Scientist: The target is bovine tubulin-folding cofactor B: MEVTGLSAPTVNVFISSSLNSFRSQKRYSRSLTVAEFKCKLQLVVGSPASCMELELYGPDDKFCCKLDQDDALLGSYPVDDGCRIHVIDHSGARLGEYEDISKVEKYEISQEAYEQRQDSIRSFLKRNKLGRFNEEERAQQEAENSQRLIEEEAQASTIPVGSRCEVRTPGQPPRRGTVMYVGLTDFKPGYWIGIRYDEPLGKNDGSVNGKRYFECQAKYGAFVKPSVVTVGDFPEEDYGLDEM

The starting minibinder is: FPRNYIDVNKDGIMRKLIELLKDEYRFLKRQYPGLAPLQRMAVIQRRFGLEDYDFEVADDEDSLEIRMYRKLR

A model of the two together, with the target as the first chain:
Amino acid sequence: MEVTGLSAPTVNVFISSSLNSFRSQKRYSRSLTVAEFKCKLQLVVGSPASCMELELYGPDDKFCCKLDQDDALLGSYPVDDGCRIHVIDHSGARLGEYEDISKVEKYEISQEAYEQRQDSIRSFLKRNKLGRFNEEERAQQEAENSQRLIEEEAQASTIPVGSRCEVRTPGQPPRRGTVMYVGLTDFKPGYWIGIRYDEPLGKNDGSVNGKRYFECQAKYGAFVKPSVVTVGDFPEEDYGLDEM
Amino acid sequence: FPRNYIDVNKDGIMRKLIELLKDEYRFLKRQYPGLAPLQRMAVIQRRFGLEDYDFEVADDEDSLEIRMYRKLR
Repeated sequence: MEVTGLSAPTVNVFISSSLNSFRSQKRYSRSLTVAEFKCKLQLVVGSPASCMELELYGPDDKFCCKLDQDDALLGSYPVDDGCRIHVIDHSGARLGEYEDISKVEKYEISQEAYEQRQDSIRSFLKRNKLGRFNEEERAQQEAENSQRLIEEEAQASTIPVGSRCEVRTPGQPPRRGTVMYVGLTDFKPGYWIGIRYDEPLGKNDGSVNGKRYFECQAKYGAFVKPSVVTVGDFPEEDYGLDEM
Repeated sequence: FPRNYIDVNKDGIMRKLIELLKDEYRFLKRQYPGLAPLQRMAVIQRRFGLEDYDFEVADDEDSLEIRMYRKLR
């Protein structure tokens, strides 16, 4: 067992971006400055280093801090193997912008070879009813999504901002907090409830991918579905916590 | 990935699809050398209607790994 909080010279992290939902795993030197790190991240996510804001998430996928001091070493932050570095792109690019690459500079090759390969992939998808070739399931899914949105809107309408609440997620103990946001969001479809928990049991500070929905201390904010929120007389509990 | 995803990387059909997507990824890398790895996956996802999946990419000089995860609704 490696004994201490002493860091290995490199860390193996996941890299994600505000412009898609993918990630890449890469190893970096802890001795990079944040500025140097941003330049290396451009090679993975494609965002200009000057337009990046970096967030650190722990292996448990909970927000830890921002890497906001360009002269600081990466190793001066609590970055360990399995952490995720999330790149927020402030260049004005939109989610899904690279879905159409007709404007990207192209290295010339045979169009017949290119189209043959795409046809082969599309044929595989069609034979196996994957992706867009699952039209019946897709139509059913669209109807279910529409019904779910109606149900979520109805549920959300019963949850006033400012309400005290309890959040119950399967497999976790109930958590109490205050409702800070109710509505649609840019990061995922449907209605969401922004919660400021009484304890640092959340994932964010009220913002996601650079968009502010409410304000709270880091690790106290979370977004949950209306169906797991119960509004009521839920005073803040301090049993056992103040005696630690 | 948390509870909202299914790891499909051991499914035989999905393994075959992954190999086809790796070929497309390598093609995009040659054809559009200005694209970064995550941008290449965005192109692939859009072109083949794979928005129900997320991807994990390891693009090293000598190796390429792509893993797929199906989103739950």

The structures and the effect of each mutation are inferred from computational predictions, not measured.

Does a design with binder mutations L17V, E24S and G49Y gain or lose affinity relative to the start?

Colleague: It loses predicted affinity, so the start remains the baseline. In the binder's first helix, V17 keeps leucine's contacts with target F124 and L125, while S24 trades a salt bridge with target R117 for a hydrogen bond to Q118. Loop residue Y49 adds packing around target R132. The lost charge pair may be the cost, but the three effects can't be separated.

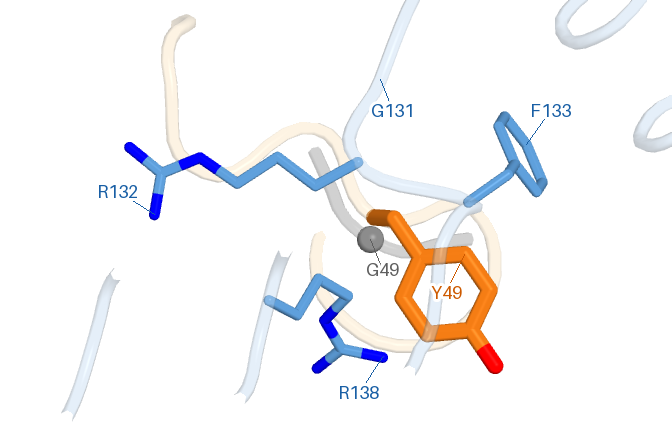
Binder G49Y, with the old residue gray and the new orange, beside target G131, R132, F133 and R138 in blue. Each close-up shows one of several predicted models, with close polar atoms joined by dashes; some don't hold up in repeat predictions, and the text doesn't count them.

Scientist: Does V43L push affinity up or down?

Colleague: Neither, by the prediction, and the baseline stays. In the binder's second helix, valine rests against target I101. The longer leucine only grazes target Y98, E99 and I101, so it seems to fit no more snugly.

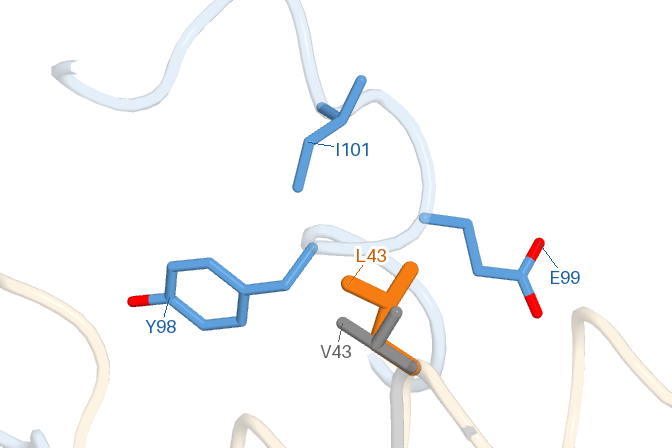
Binder V43L with target Y98, E99 and I101.

Scientist: True or false: R73T boosts affinity.

Colleague: True, predicted affinity rises slightly, and this becomes the baseline. The binder's terminal arginine just brushes target Q141, and threonine makes no lasting contact. The contacts don't explain the gain.

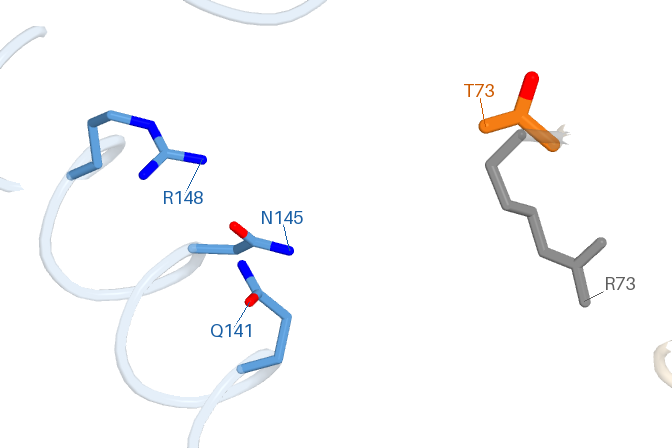
Binder R73T with target Q141, N145 and R148.

Scientist: Is P37I with L38F a gain or a loss?

Colleague: A large predicted gain, and both are carried forward. They sit at the start of the binder's second helix. Proline only packs against target V44, whereas isoleucine, which has the backbone NH that proline lacks, adds backbone hydrogen bonds with target L43 and V44. Binder F38 keeps leucine's contacts with target F22, R23, V44 and V45, and its ring also reaches I15, S16, S17, S24 and Y98. Either change could contribute.

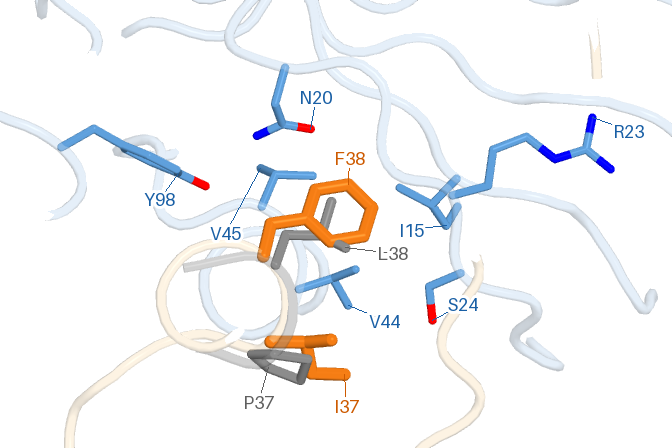
Binder P37I and L38F with target I15, R23, S24, V44, V45 and Y98.

Scientist: Which way do F27W, R46N and L50F together move affinity?

Colleague: Down, in the prediction, so none is kept. In the binder's first helix, W27 meets the same target residues as phenylalanine: I109, Y114 and R117. Loop residue F50 sits more closely against target L125 and G131, but N46, in the second helix, gives up a salt bridge with target E99. That loss may outweigh the added packing.

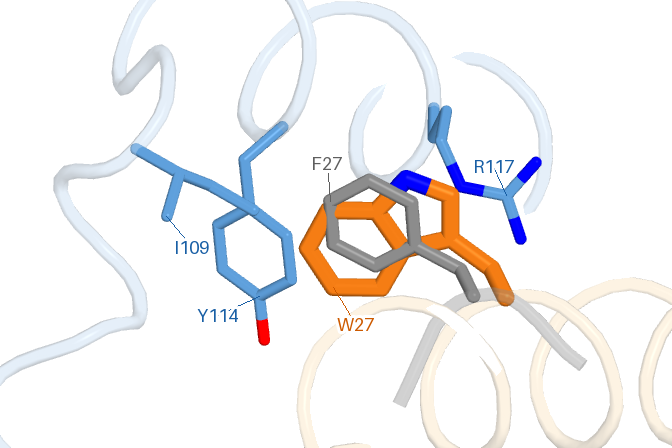
Binder F27W with target I109, Y114 and R117.

Scientist: True or false: Q31E strengthens binding.

Colleague: False; computed affinity stays level, and the baseline holds. At the end of the binder's first helix, glutamine lies against target K106 and makes a backbone hydrogen bond with Y107. Glutamate loses both and sits near the like charge of target E108, apparently at little cost.

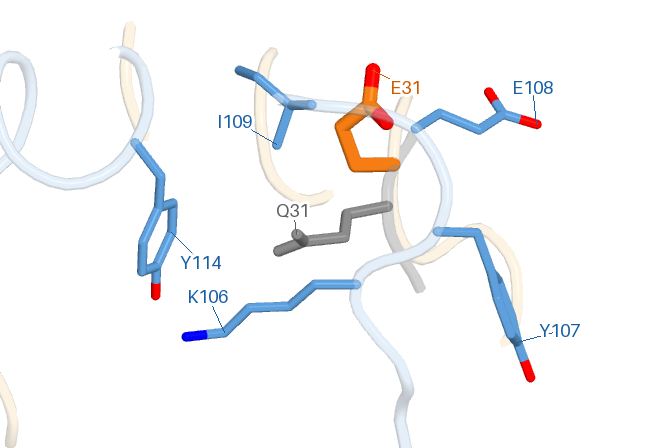
Binder Q31E with target K106, Y107 and E108.

Scientist: Does a design with K16L and R30I gain or lose affinity?

Colleague: It is predicted to lose a great deal and is dropped. In the baseline's first helix, K16 lies on target F124, and R30 skims target Y107. The mutated binder can't be placed reliably on the target, so its contacts can't explain the loss or single out either mutation.

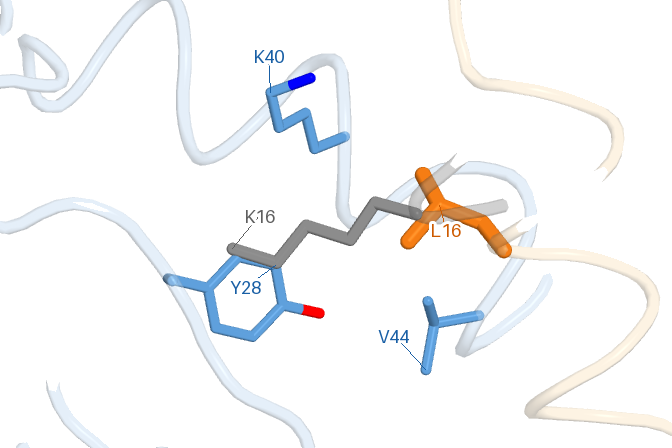
Binder K16L, with the old binder laid onto the new pose, near target Y28, K40 and V44.

Scientist: Do Q31E and F38M send affinity up or down?

Colleague: Neither, as modelled, so the baseline stands. Binder E31 keeps the backbone bond with target Y107 here. M38 covers less of the target than phenylalanine but still meets I15, F22 and V45 and retains the backbone bond with V44. A flexible hydrophobic side chain seems to serve about as well as the ring.

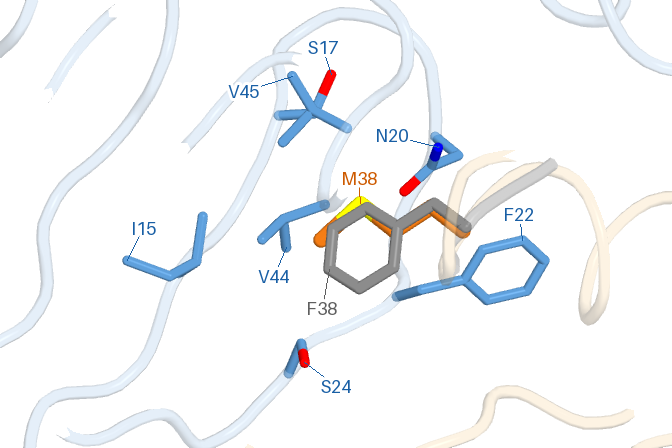
Binder F38M with target I15, F22, V44 and V45.

Scientist: True or false: Q31E with I37P raises affinity.

Colleague: False; predicted affinity falls, and the pair is discarded. Binder E31 has no stable contact, and the restored proline still touches target V44 but loses the backbone bonds with L43 and V44. Since Q31E alone is neutral, those lost bonds are the likelier cause.

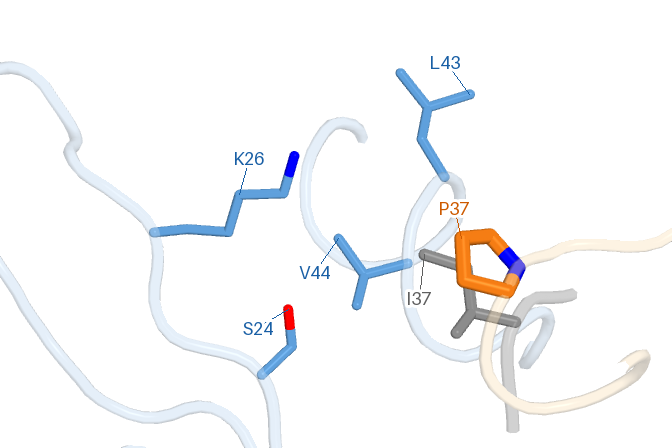
Binder I37P with target S24, K26, L43 and V44.

Scientist: Does A36I gain or lose against the baseline?

Colleague: It loses heavily in predicted affinity, so alanine stays. In the loop before the binder's second helix, alanine tucks against target L43 and V44. Isoleucine meets target L43, V45 and G46 instead, and neighbouring binder I37 loses both backbone bonds. The branched side chain probably pries the backbones apart.

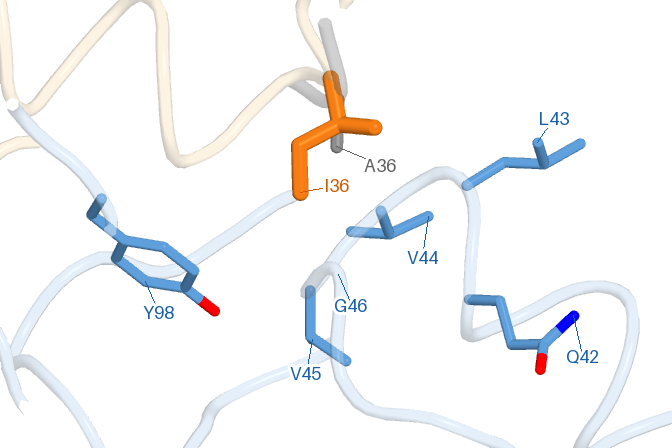
Binder A36I with target L43, V44, V45 and G46.

Scientist: Does A42D move affinity up or down?

Colleague: Neither direction, the prediction suggests, and it isn't adopted. Alanine, in the binder's second helix, touches target F22 and Y98; aspartate touches F22 and L95. The site appears to tolerate a charge without rewarding it.

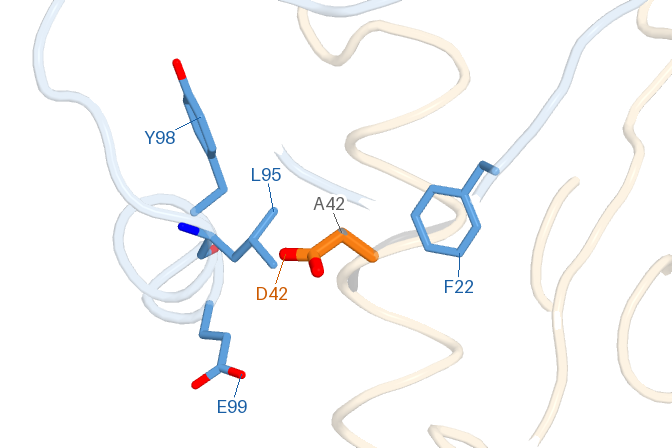
Binder A42D with target F22, L95, Y98 and E99.

Scientist: True or false: I13T with Q31E improves affinity.

Colleague: False; expected affinity is level, leaving the baseline unchanged. In the binder's first helix, T13 meets target F124 and N128 just as isoleucine does, perhaps because both are similarly branched. Binder E31 loses glutamine's contacts and only brushes target Y107.

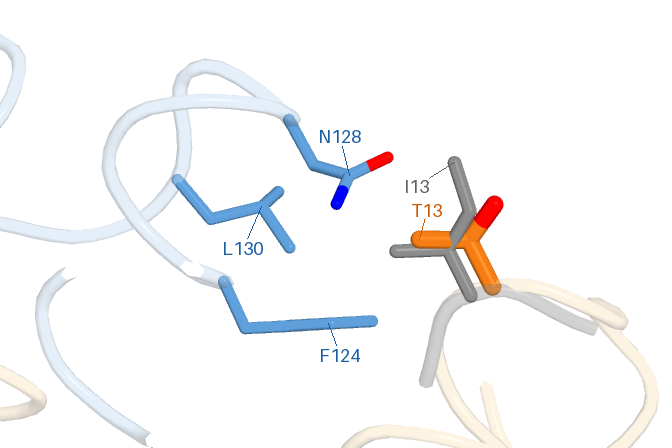
Binder I13T with target F124, N128 and L130.

Scientist: Do N4Y, Q31E and D54T together bring a gain or a loss?

Colleague: A predicted gain, and all three enter the baseline. Binder loop position 4 has no persistent contact before or after. E31 exchanges glutamine's contacts with target K106 and Y107 for packing on I109. On the binder's second strand, T54 keeps aspartate's packing and hydrogen bond with target S21 and adds a bond to its backbone. That makes D54T a plausible contributor, though no design isolates it.

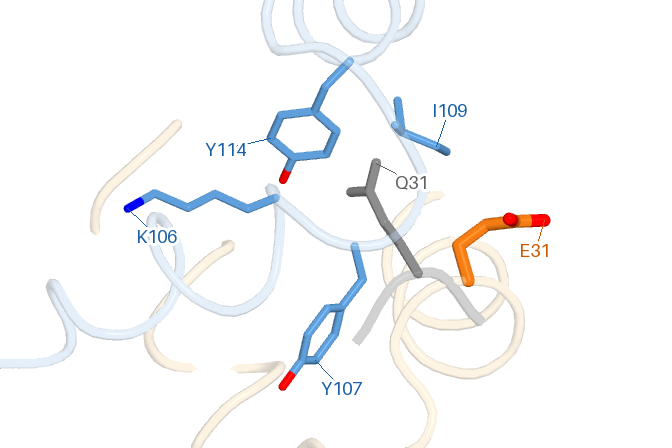
Binder Q31E with target K106, Y107, I109 and Y114.

Scientist: Do L17F and A36Y push affinity up or down?

Colleague: Down, as computed, so neither is retained. Binder F17 adds target I121 to leucine's contacts. Y36 keeps target L43 but leaves V44 for Q42 and G46, and binder I37 loses its backbone bond with target V44. The resemblance to A36I points to crowding at position 36, although L17F may share the blame.

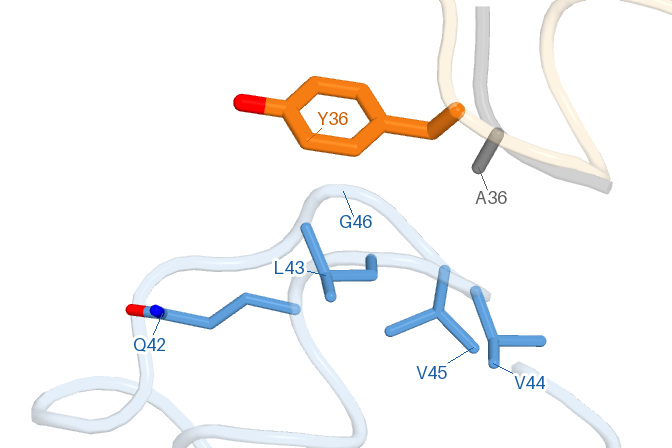
Binder A36Y with target Q42, L43, V44 and G46.

Scientist: True or false: A42Y boosts affinity.

Colleague: False; modelled affinity stays level, and alanine remains. Alanine touches only target F22 in this baseline. Tyrosine also reaches target L95, Y98 and E99 and hydrogen-bonds to the backbone of L95 and G96. It isn't evident why these additions bring no benefit.

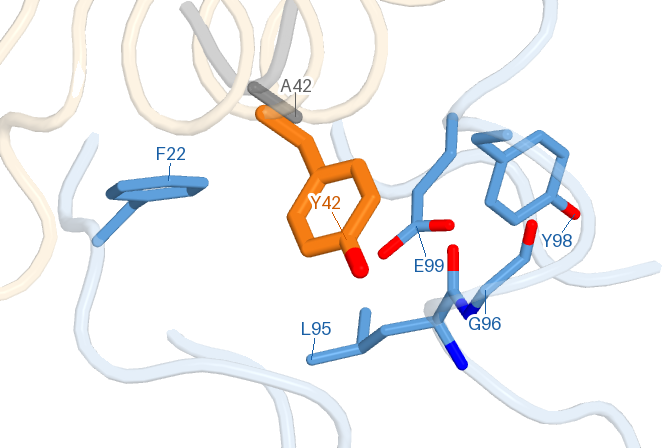
Binder A42Y with target F22, L95, G96, Y98 and E99.

Scientist: Does F27Q gain or lose affinity?

Colleague: Neither is predicted, so the baseline holds. Glutamine lies against target I109, Y114 and R117, as phenylalanine does, suggesting that a ring is optional here. Binder E24 also loses its salt bridge with target R117 while binder E31 gains one with target K106, which may compensate.

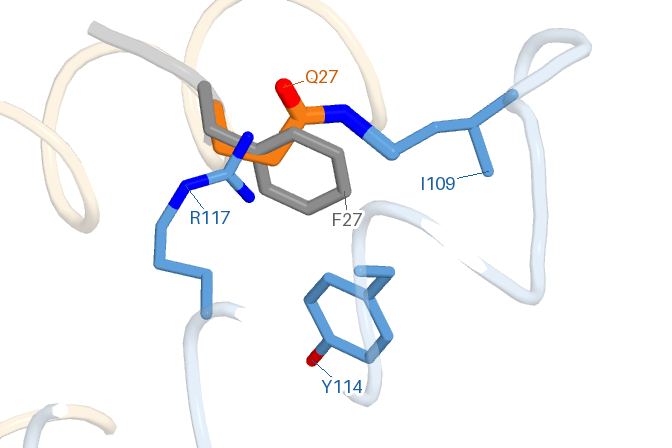
Binder F27Q with target I109, Y114 and R117.

Scientist: Is E51D a step up or down?

Colleague: Neither, in computed affinity, and it isn't kept. In the loop after the binder's second helix, glutamate packs against target R132, whereas the shorter aspartate forms a salt bridge with it. Such a pair may gain little over each charge's interactions with water.

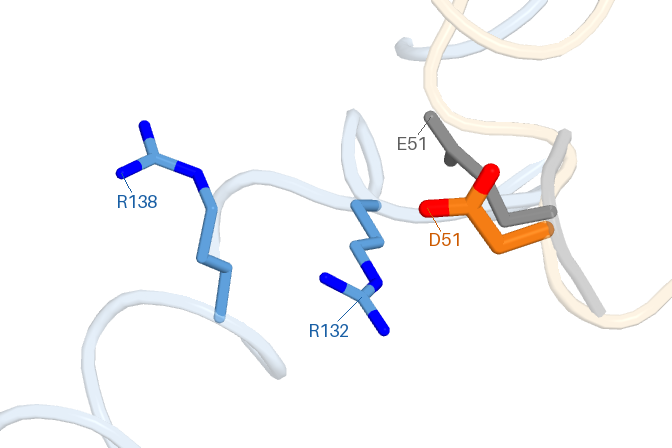
Binder E51D with target R132 and R138.

Scientist: True or false: L17Y tightens binding.

Colleague: False; predicted affinity is about the same, so leucine stays. Tyrosine keeps target F124 and L125 and adds L130, but binder I13 and K16 lose contact with target F124. The larger side chain seems merely to redistribute the packing.

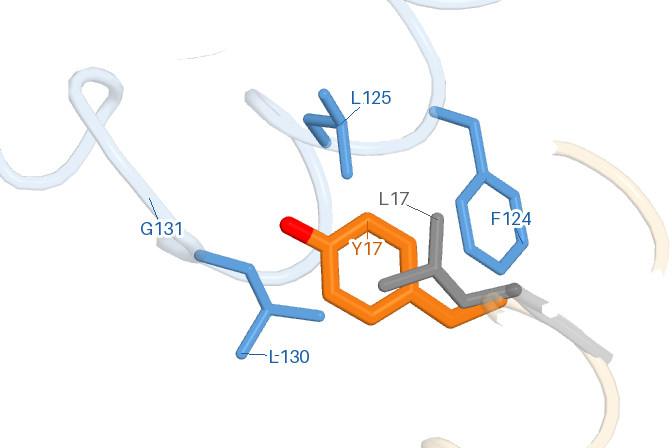
Binder L17Y with target F124, L125 and L130.

Scientist: Does a design with F1E, P2R and Y69F gain or lose?

Colleague: Neither, by the prediction, and the baseline is unchanged. At the binder's N-terminus, E1 only grazes target R23, where phenylalanine packs. Binder R2 engages more than proline does, bonding to the backbone of target S21, but it brings a positive charge beside target R23, so the effects may cancel. Position 69, on the binder's third strand, makes no steady contact either way.

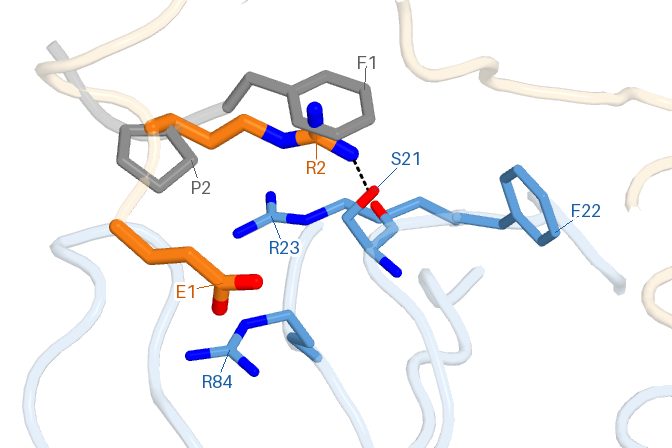
Binder F1E and P2R, with the old binder laid onto the new pose, near target S21, F22, R23 and R84.

Scientist: Which design is best overall?

Colleague: The one carrying N4Y, Q31E, P37I, L38F, D54T and R73T. It has a confidently modelled interface and is predicted to bind far better than the start: FPRYYIDVNKDGIMRKLIELLKDEYRFLKREYPGLAIFQRMAVIQRRFGLEDYTFEVADDEDSLEIRMYRKLT

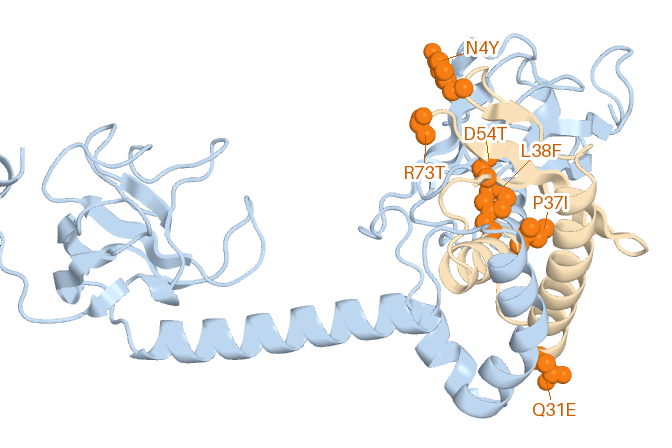
The final complex, with the target pale blue, the binder pale orange and side chains that differ from the start as orange spheres.

Scientist: What does this target want from a binder?

Colleague: Above all, the predictions favor a close fit of binder positions 36 to 38 against target L43 and V44. That means a small residue such as alanine at 36, one with a free backbone NH such as isoleucine at 37, and a sizeable hydrophobic side chain, phenylalanine or methionine, at 38.

The favored design also pairs the backbone of binder F55 and V57 with target R23, while threonine at 54 hydrogen-bonds to target S21. Hydrophobic binder L17, L20 and F48 cover the target helix around F124 and L125, and binder E24 pairs with target R117.

The predictions argue against bulk at binder position 36 and proline at 37. They also disfavor K16L with R30I, and the combinations that remove the charge of binder E24 or R46, though individual blame there is uncertain. Binder positions 17, 27, 42, 43 and 51 tolerate their single mutations without improving, so extra contacts alone need not raise predicted affinity.